Interviewer: The target is a YbjN domain-containing protein from Caulobacteraceae.

Target sequence: MTVLAAALSALALSTSGLLATDATAAPHGASQTAPARPAQAAAPAAPRPPVVGISPAGIVAWLGTQGLTVGPLQQDQGRQYVRVDADGLAWLLFFQSCDNGLCSDVQFSTAVTNAAVTPDMVNGWNRDRRFLKAIYEAPEGTEPASAVVQYDVLLDNGGPEQLANHLIIWRNLLPQFARLTTGAAAAPAPAPAPAQ

Starting minibinder sequence: SDHPFHIYVGYFAPDDEAGLRAFLRASGQSEDVVREVVDAYRRHPGEDALVSFRADGYDYYASFQYDDDGFYFFLIRERRPR

Computed backbone of the complex, before any changes:
């Protein structure tokens, strides 16, 4: 079996501008040498709290060591994310609560779109399954119904390997959710509906 | 949904090209997308496959994953960031 996705997936991933710095100390011109007032001593600055989290670049590098194909860092409406290709699917990893280049949480996410998606299907999944949760979105214009699926993870100051179990959970559950939305095959019955 | 990533997902009998076409059209896909997907389906009869193409200003990935009774079809559409 020959997989021919390479032509488009080999897009040049030149990120624009995240490494651009304008560390311009651009003093110019006419400085006076005559001090006017004696300087007053400033109060010492308060100690800064430690920054918590992991850089997006560190997470991306770690995902690559896990054998996953990761797209370039993107920004969309103020949210940073990467595409991750895995298991014949793809999804997004959002980097959130970022300060000084370190992000203290991430969100795995995608929208699963099928006209058969209903609020009851989504609520049933949320009731019966842990971790990955879904939000129903009704059809809008010509767009069919969808379920936005999400899994949020808090990060501490450990390395990106703290994501390992979460990645396993997400990769196991996303295809299961997507297949459920098709109504295909008699999956083991979910918890039966309560009697009237 | 305004999500940058949509997975359109269906399940079909192995020979159900008509169902695949109907699904794509009901999902709002253009005839260019229908053609690309059906061409890939025909090139890979009964076999798992992943193909990519560009149409309508989007990047698409089409995934076919067969089991004993049919195949799951995933059409992944990526919106350009704004």
């Amino acid at each position: 079996m020959t997989v021919l996705a390479a032509a488009l997936s080999a897009l040049a991933l030149s990120t624009s501008g995240l490494l651009a710095t304008d560390a311009t100390a651009a003093p110019h011109g006419a400085s006076q040498t005559a001090p006017a007032r004696p300087a007053q001593a400033a109060a010492p600055a308060a100690p800064r709290p430690p920054v918590v989290g992991i850089s997006p670049a560190g997470i991306v590098a770690w995902l690559g060591t896990q054998g996953l194909t990761v797209g370039p860092l993107q920004q969309d409406q103020g949210r940073q994310y990467v595409r991750v290709d895995a298991d014949g699917l793809a999804w997004l990893l959002f980097f959130q609560s970022c300060d000084n280049g370190l992000c203290s949480d991430v969100q795995f996410s995608t929208a699963v779109t099928n006209a058969a998606v209903t609020p009851d299907m989504v609520n049933g999944w949320n009731r019966d399954r842990r971790f990955l949760k879904a939000i129903y979105e009704a059809p809008e214009g010509t767009e069919p119904a969808s379920a936005v699926v999400q899994y949020d993870v808090l990060l501490d100051n450990g390395g990106p390997e703290q994501l390992a179990n979460h990645l396993i959970i997400w990769r196991n559950l996303l295809p299961q959710f997507a297949r459920l939305t098709t109504g295909a095959a008699a999956a083991p019955a979910p918890a039966p509906a309560p009697a009237q | 949904s305004d999500h940058p990533f949509h997975i359109y997902v269906g399940y079909f009998a192995p020979d159900d090209e008509a169902g695949l076409r109907a699904f794509l059209r009901a999902s709002g896909q253009s005839e260019d997308v229908v053609r690309e997907v059906v061409d890939a389906y025909r090139r890979h009869p009964g076999e798992d496959a992943l193909v990519s193409f560009r149409a309508d200003g989007y990047d698409y990935y089409a995934s076919f994953q067969y089991d004993d009774d049919g195949f799951y079809f995933f059409l992944i559409r990526e919106r350009r960031p704004r």

All structures and binding effects here are predictions, as none of these binders has been made or measured.

In the first trial, what does the binder replacement V9->P do?

Designer: Predicted affinity increases, and this variant becomes the reference, the design to beat. At this spot in the binder's first strand, valine hydrogen-bonds through its backbone to target T113 and N114. Proline loses the T113 bond, keeps N114 and a contact with A178, and trades T182 for V112. Its rigid ring may steady the strand.

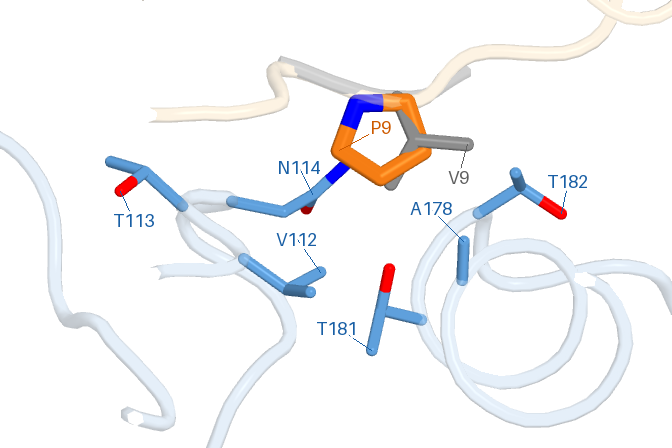
V9->P near target V112, T113, N114 and A178, with the old side chain gray, the new one orange and target residues blue. Only one of the repeated predictions is pictured each time, with dashes for its possible hydrogen bonds; only those that persist from model to model count as bonds in the text.

Interviewer: What about I7->K, on the same strand?

Designer: The predicted effect is negative. Lysine keeps isoleucine's contact with target T110 and its backbone bonds to A111 and T113, so those don't explain it. A charge may be unwelcome near the target's nonpolar L89 and L174.

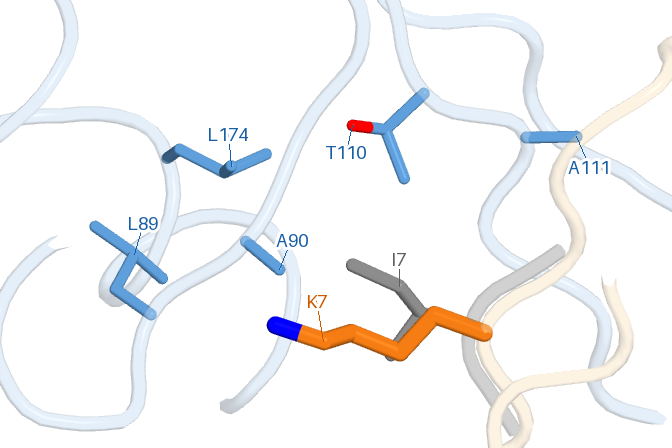
I7->K with target L89, T110, A111 and L174.

Interviewer: And F5->P?

Designer: It is predicted to be severely damaging. Phenylalanine lies against target R83, A90, W91 and L92, with backbone bonds to T110 and A111. With proline, the binder cannot be placed reliably on the target. Proline lacks a backbone NH, so it probably disrupts strand pairing here.

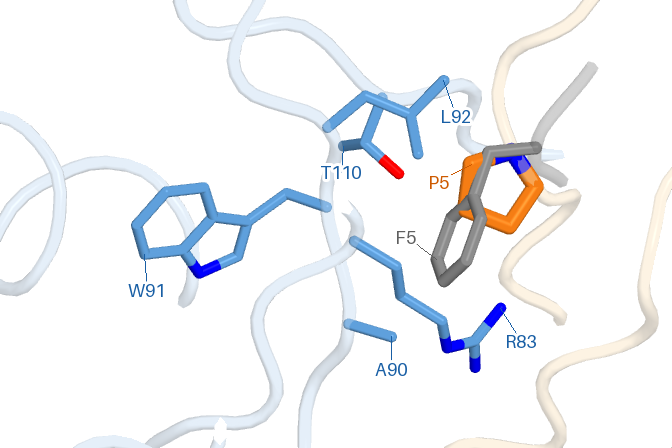
F5->P with target R83, A90, W91 and L92.

Interviewer: How does Y72->I fare, in the binder's fourth strand?

Designer: Predicted affinity is about the same, so the reference stands. Tyrosine meets target helix residues R179 and T182, while isoleucine reaches only R179, which also gains a salt bridge from binder D67. The aromatic ring seems dispensable.

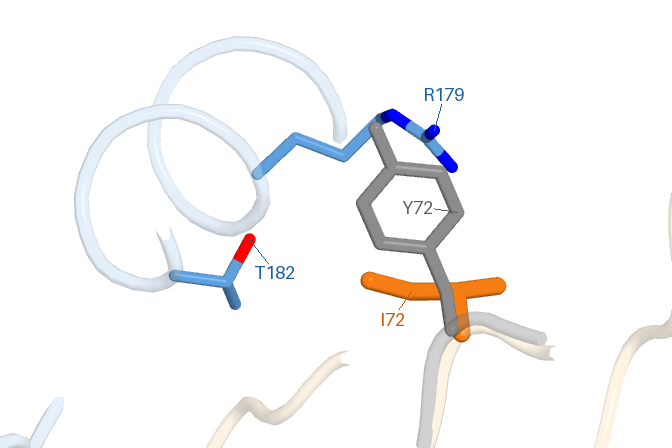
Y72->I beside target R179 and T182.

Interviewer: Farther along that strand, what happens with E78->R?

Designer: Predicted affinity is much lower. Glutamate sits lightly against target Q74 and R83. Arginine forms a salt bridge with target D85 but brings its positive charge close to R83, and that repulsion plausibly outweighs the new pairing.

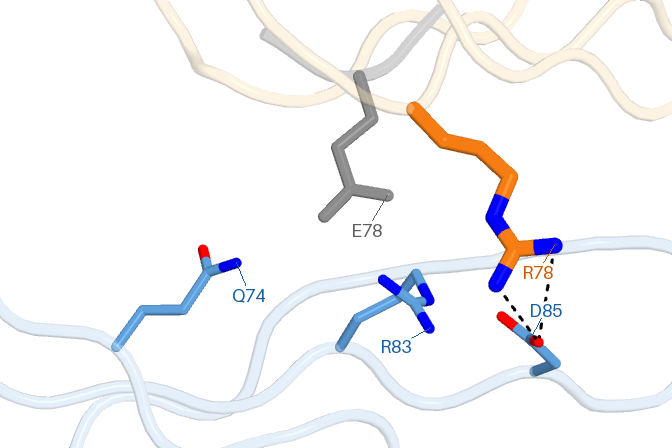
E78->R among target Q74, R83 and D85.

Interviewer: Back on the first strand, what does G10->T do?

Designer: It is computed to be neutral and is not kept. Glycine only grazes target T182, and threonine's added side chain does no more.

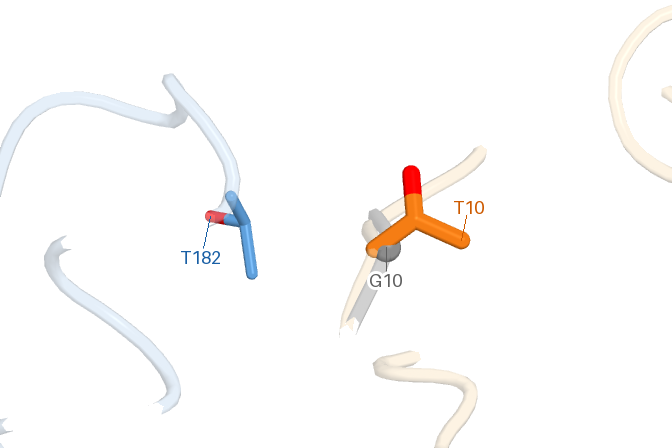
G10->T near target T182.

Interviewer: And F74->K, in the fourth strand?

Designer: That is computed to be strongly unfavorable. Phenylalanine rests against target L89 and A178. Lysine retains only L89, and binder Q65 loses its hydrogen bond to the backbone of target D87. This nonpolar patch probably suits an aromatic ring far better than a flexible, charged chain.

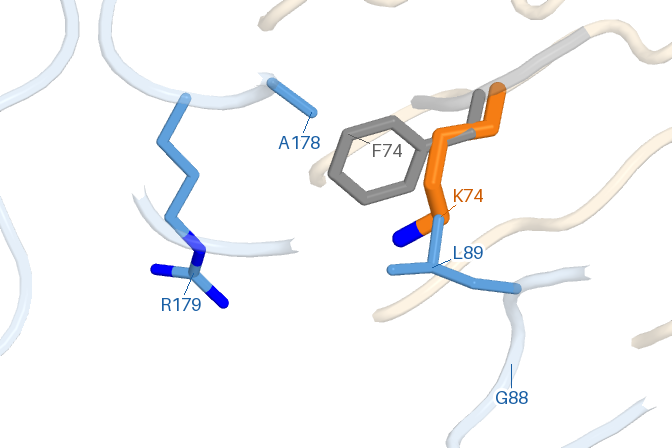
F74->K with target G88, L89, A178 and R179.

Interviewer: What about G10->N?

Designer: Predicted affinity hardly moves, so glycine stays. Like glycine and threonine, asparagine merely brushes target T182, suggesting that this position contributes little to the interface.

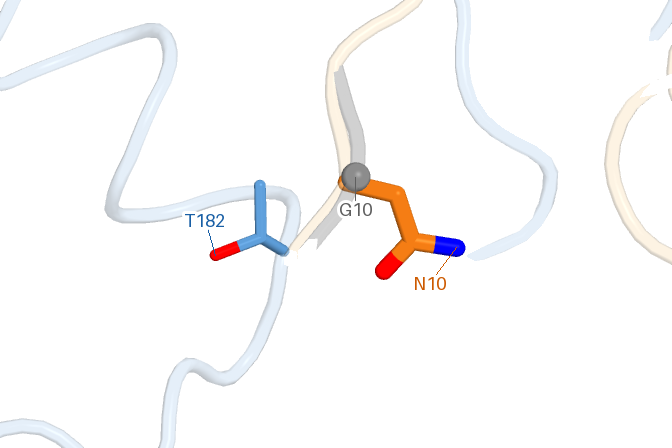
G10->N near target T182.

Interviewer: How does I7->L compare with the reference?

Designer: It is predicted to be tolerated, with no gain to carry forward. Leucine preserves the backbone bonds to target A111 and T113 while shifting its contact from T110 to V112. Together with the lysine trial, this suggests that nonpolar character matters more here than exact shape.

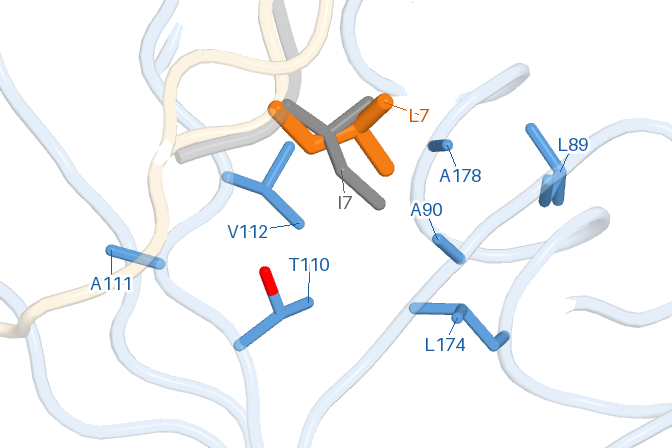
I7->L with target L89, T110, A111 and V112.

Interviewer: What does H3->R do in the binder's opening loop?

Designer: Predicted affinity decreases. Histidine nestles among target L92, F94, S109, T110 and A111, hydrogen-bonding to S109. Arginine keeps only A111 and adds a salt bridge to target E137, while binder F5 loses its backbone bonds to T110 and A111. The longer side chain apparently fits this site poorly and unsettles the adjoining strand.

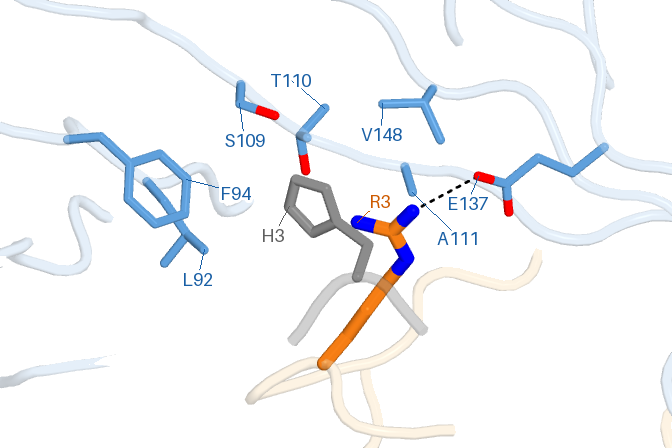
H3->R with target L92, F94, S109, A111 and E137.

Interviewer: And Y61->L, in the third strand?

Designer: The predicted effect is positive, and L61 joins P9 in the reference. Tyrosine leans on target R83 and hydrogen-bonds to it, whereas leucine only skims R83, D85 and A90, so the local contacts don't explain the gain. Binder P9 does add contacts with target N114 and T182. Perhaps removing the bulky ring lets the binder settle better.

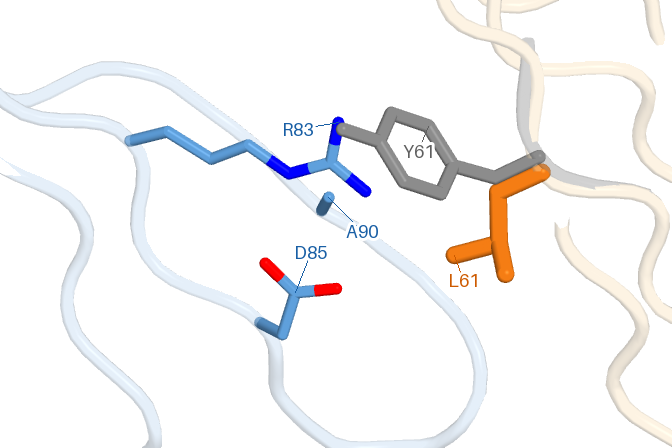
Y61->L near target R83, D85 and A90.

Interviewer: What comes of G28->Y, in a binder loop?

Designer: Predicted affinity is essentially unchanged, and the reference keeps glycine. Tyrosine makes fuller contact with target T142, which glycine scarcely reaches, but covering that loop residue seems to add little.

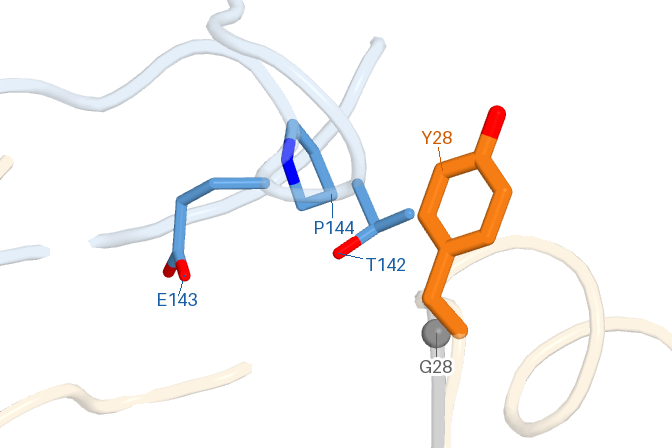
G28->Y beside target T142, E143 and P144.

Interviewer: What about F5->L?

Designer: It is predicted to be advantageous and enters the reference. Leucine gives up target R83 but holds A90, W91, L92 and the backbone bond to A111. It also gains a backbone bond to T110, while binder I7 moves from target T110 to L89. A smaller hydrophobic residue may fit more comfortably while preserving the backbone NH that proline lacks.

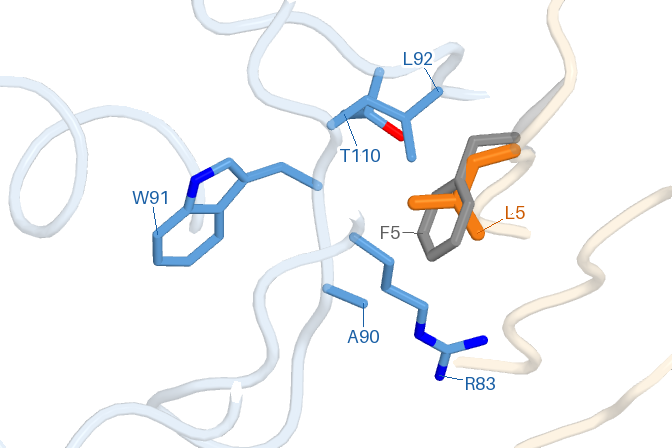
F5->L with target R83, A90, W91, L92 and T110.

Interviewer: Next door in the binder, how does P4->Y fare?

Designer: Predicted affinity is lower. Proline sits against target Y81 and L92. Tyrosine keeps L92, exchanges Y81 for F94 and hydrogen-bonds to D76. However, binder H3 loses its bond to target S109 and its contacts with L92 and T110, so the larger residue may gain its contacts at its neighbor's expense.

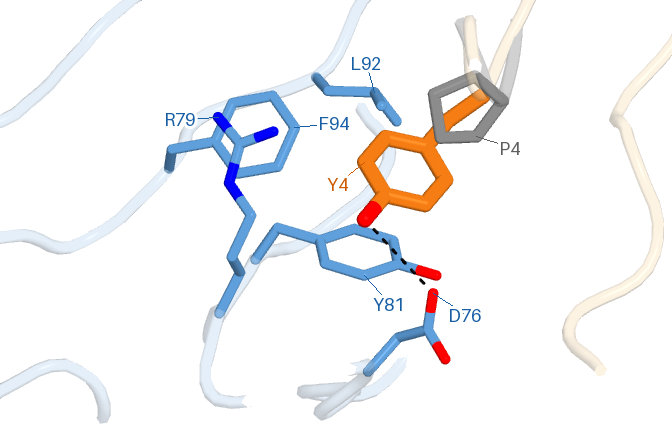
P4->Y with target D76, Y81, L92 and F94.

Interviewer: What happens with L61->N?

Designer: The predicted effect is neutral, so leucine stays. Leucine has only glancing contact with target R83 and D85, while asparagine hydrogen-bonds to R83. Since the two fare alike and tyrosine fares worse than leucine, size may count for more than polarity here.

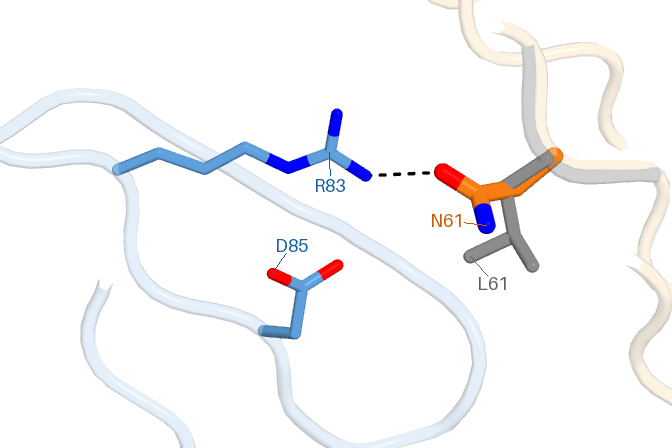
L61->N near target R83 and D85.

Interviewer: And S63->Y, on the same strand?

Designer: Predicted affinity stays about level, and serine is retained. Its hydrogen bond to the backbone of target G88 gives way to tyrosine resting against that residue, and binder Q65 loses its bond to target D87. The added contact may offset those losses.

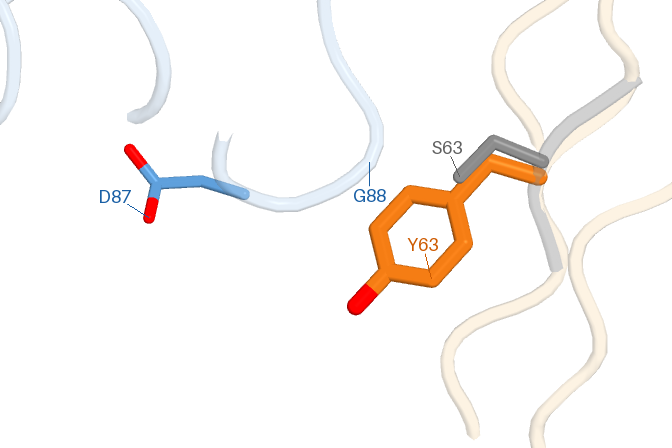
S63->Y beside target D87 and G88.

Interviewer: Which design ranks highest overall?

Designer: The one carrying V9->P, Y61->L and F5->L. Its predicted affinity is much higher than the starting design's, and its interface is modelled with confidence.

Its sequence: SDHPLHIYPGYFAPDDEAGLRAFLRASGQSEDVVREVVDAYRRHPGEDALVSFRADGYDYLASFQYDDDGFYFFLIRERRPR

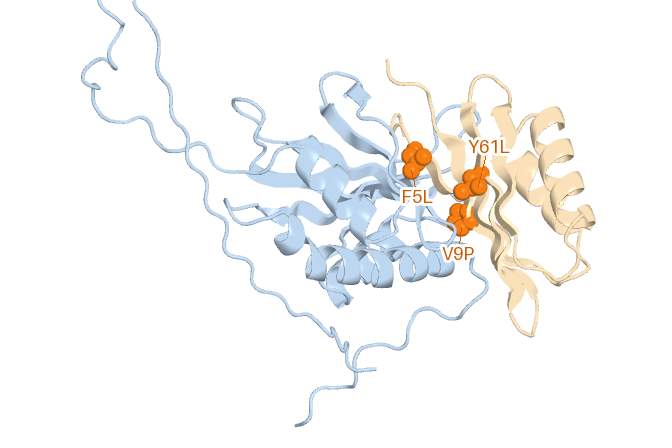
The whole final complex, with the target pale blue, the binder pale orange and the side chains from V9->P, Y61->L and F5->L as orange spheres.

Interviewer: So what does this target want from a binder?

Designer: The predictions favor a binder strand that pairs with the target's backbone at A111 and T113. Along it they prefer leucine over phenylalanine at position 5, isoleucine or leucine at 7, and proline over valine at 9. Just ahead, binder H3 supplies a compact ring that hydrogen-bonds to target S109, with P4 lying against target Y81 and L92.

On the other strands, they favor hydrophobic F74 against target L89 and A178, acidic E78 near target R83, and a medium-sized residue such as leucine or asparagine at 61. Binder positions 10, 28, 63 and 72 accept the replacements tried without predicted benefit.

They disfavor proline at 5, lysine at 7 or 74, arginine at 3 or 78, and tyrosine at 4 or 61. A new salt bridge or hydrogen bond appears to be a poor trade when it disturbs the strand pairing, displaces H3 or places a positive charge beside target R83.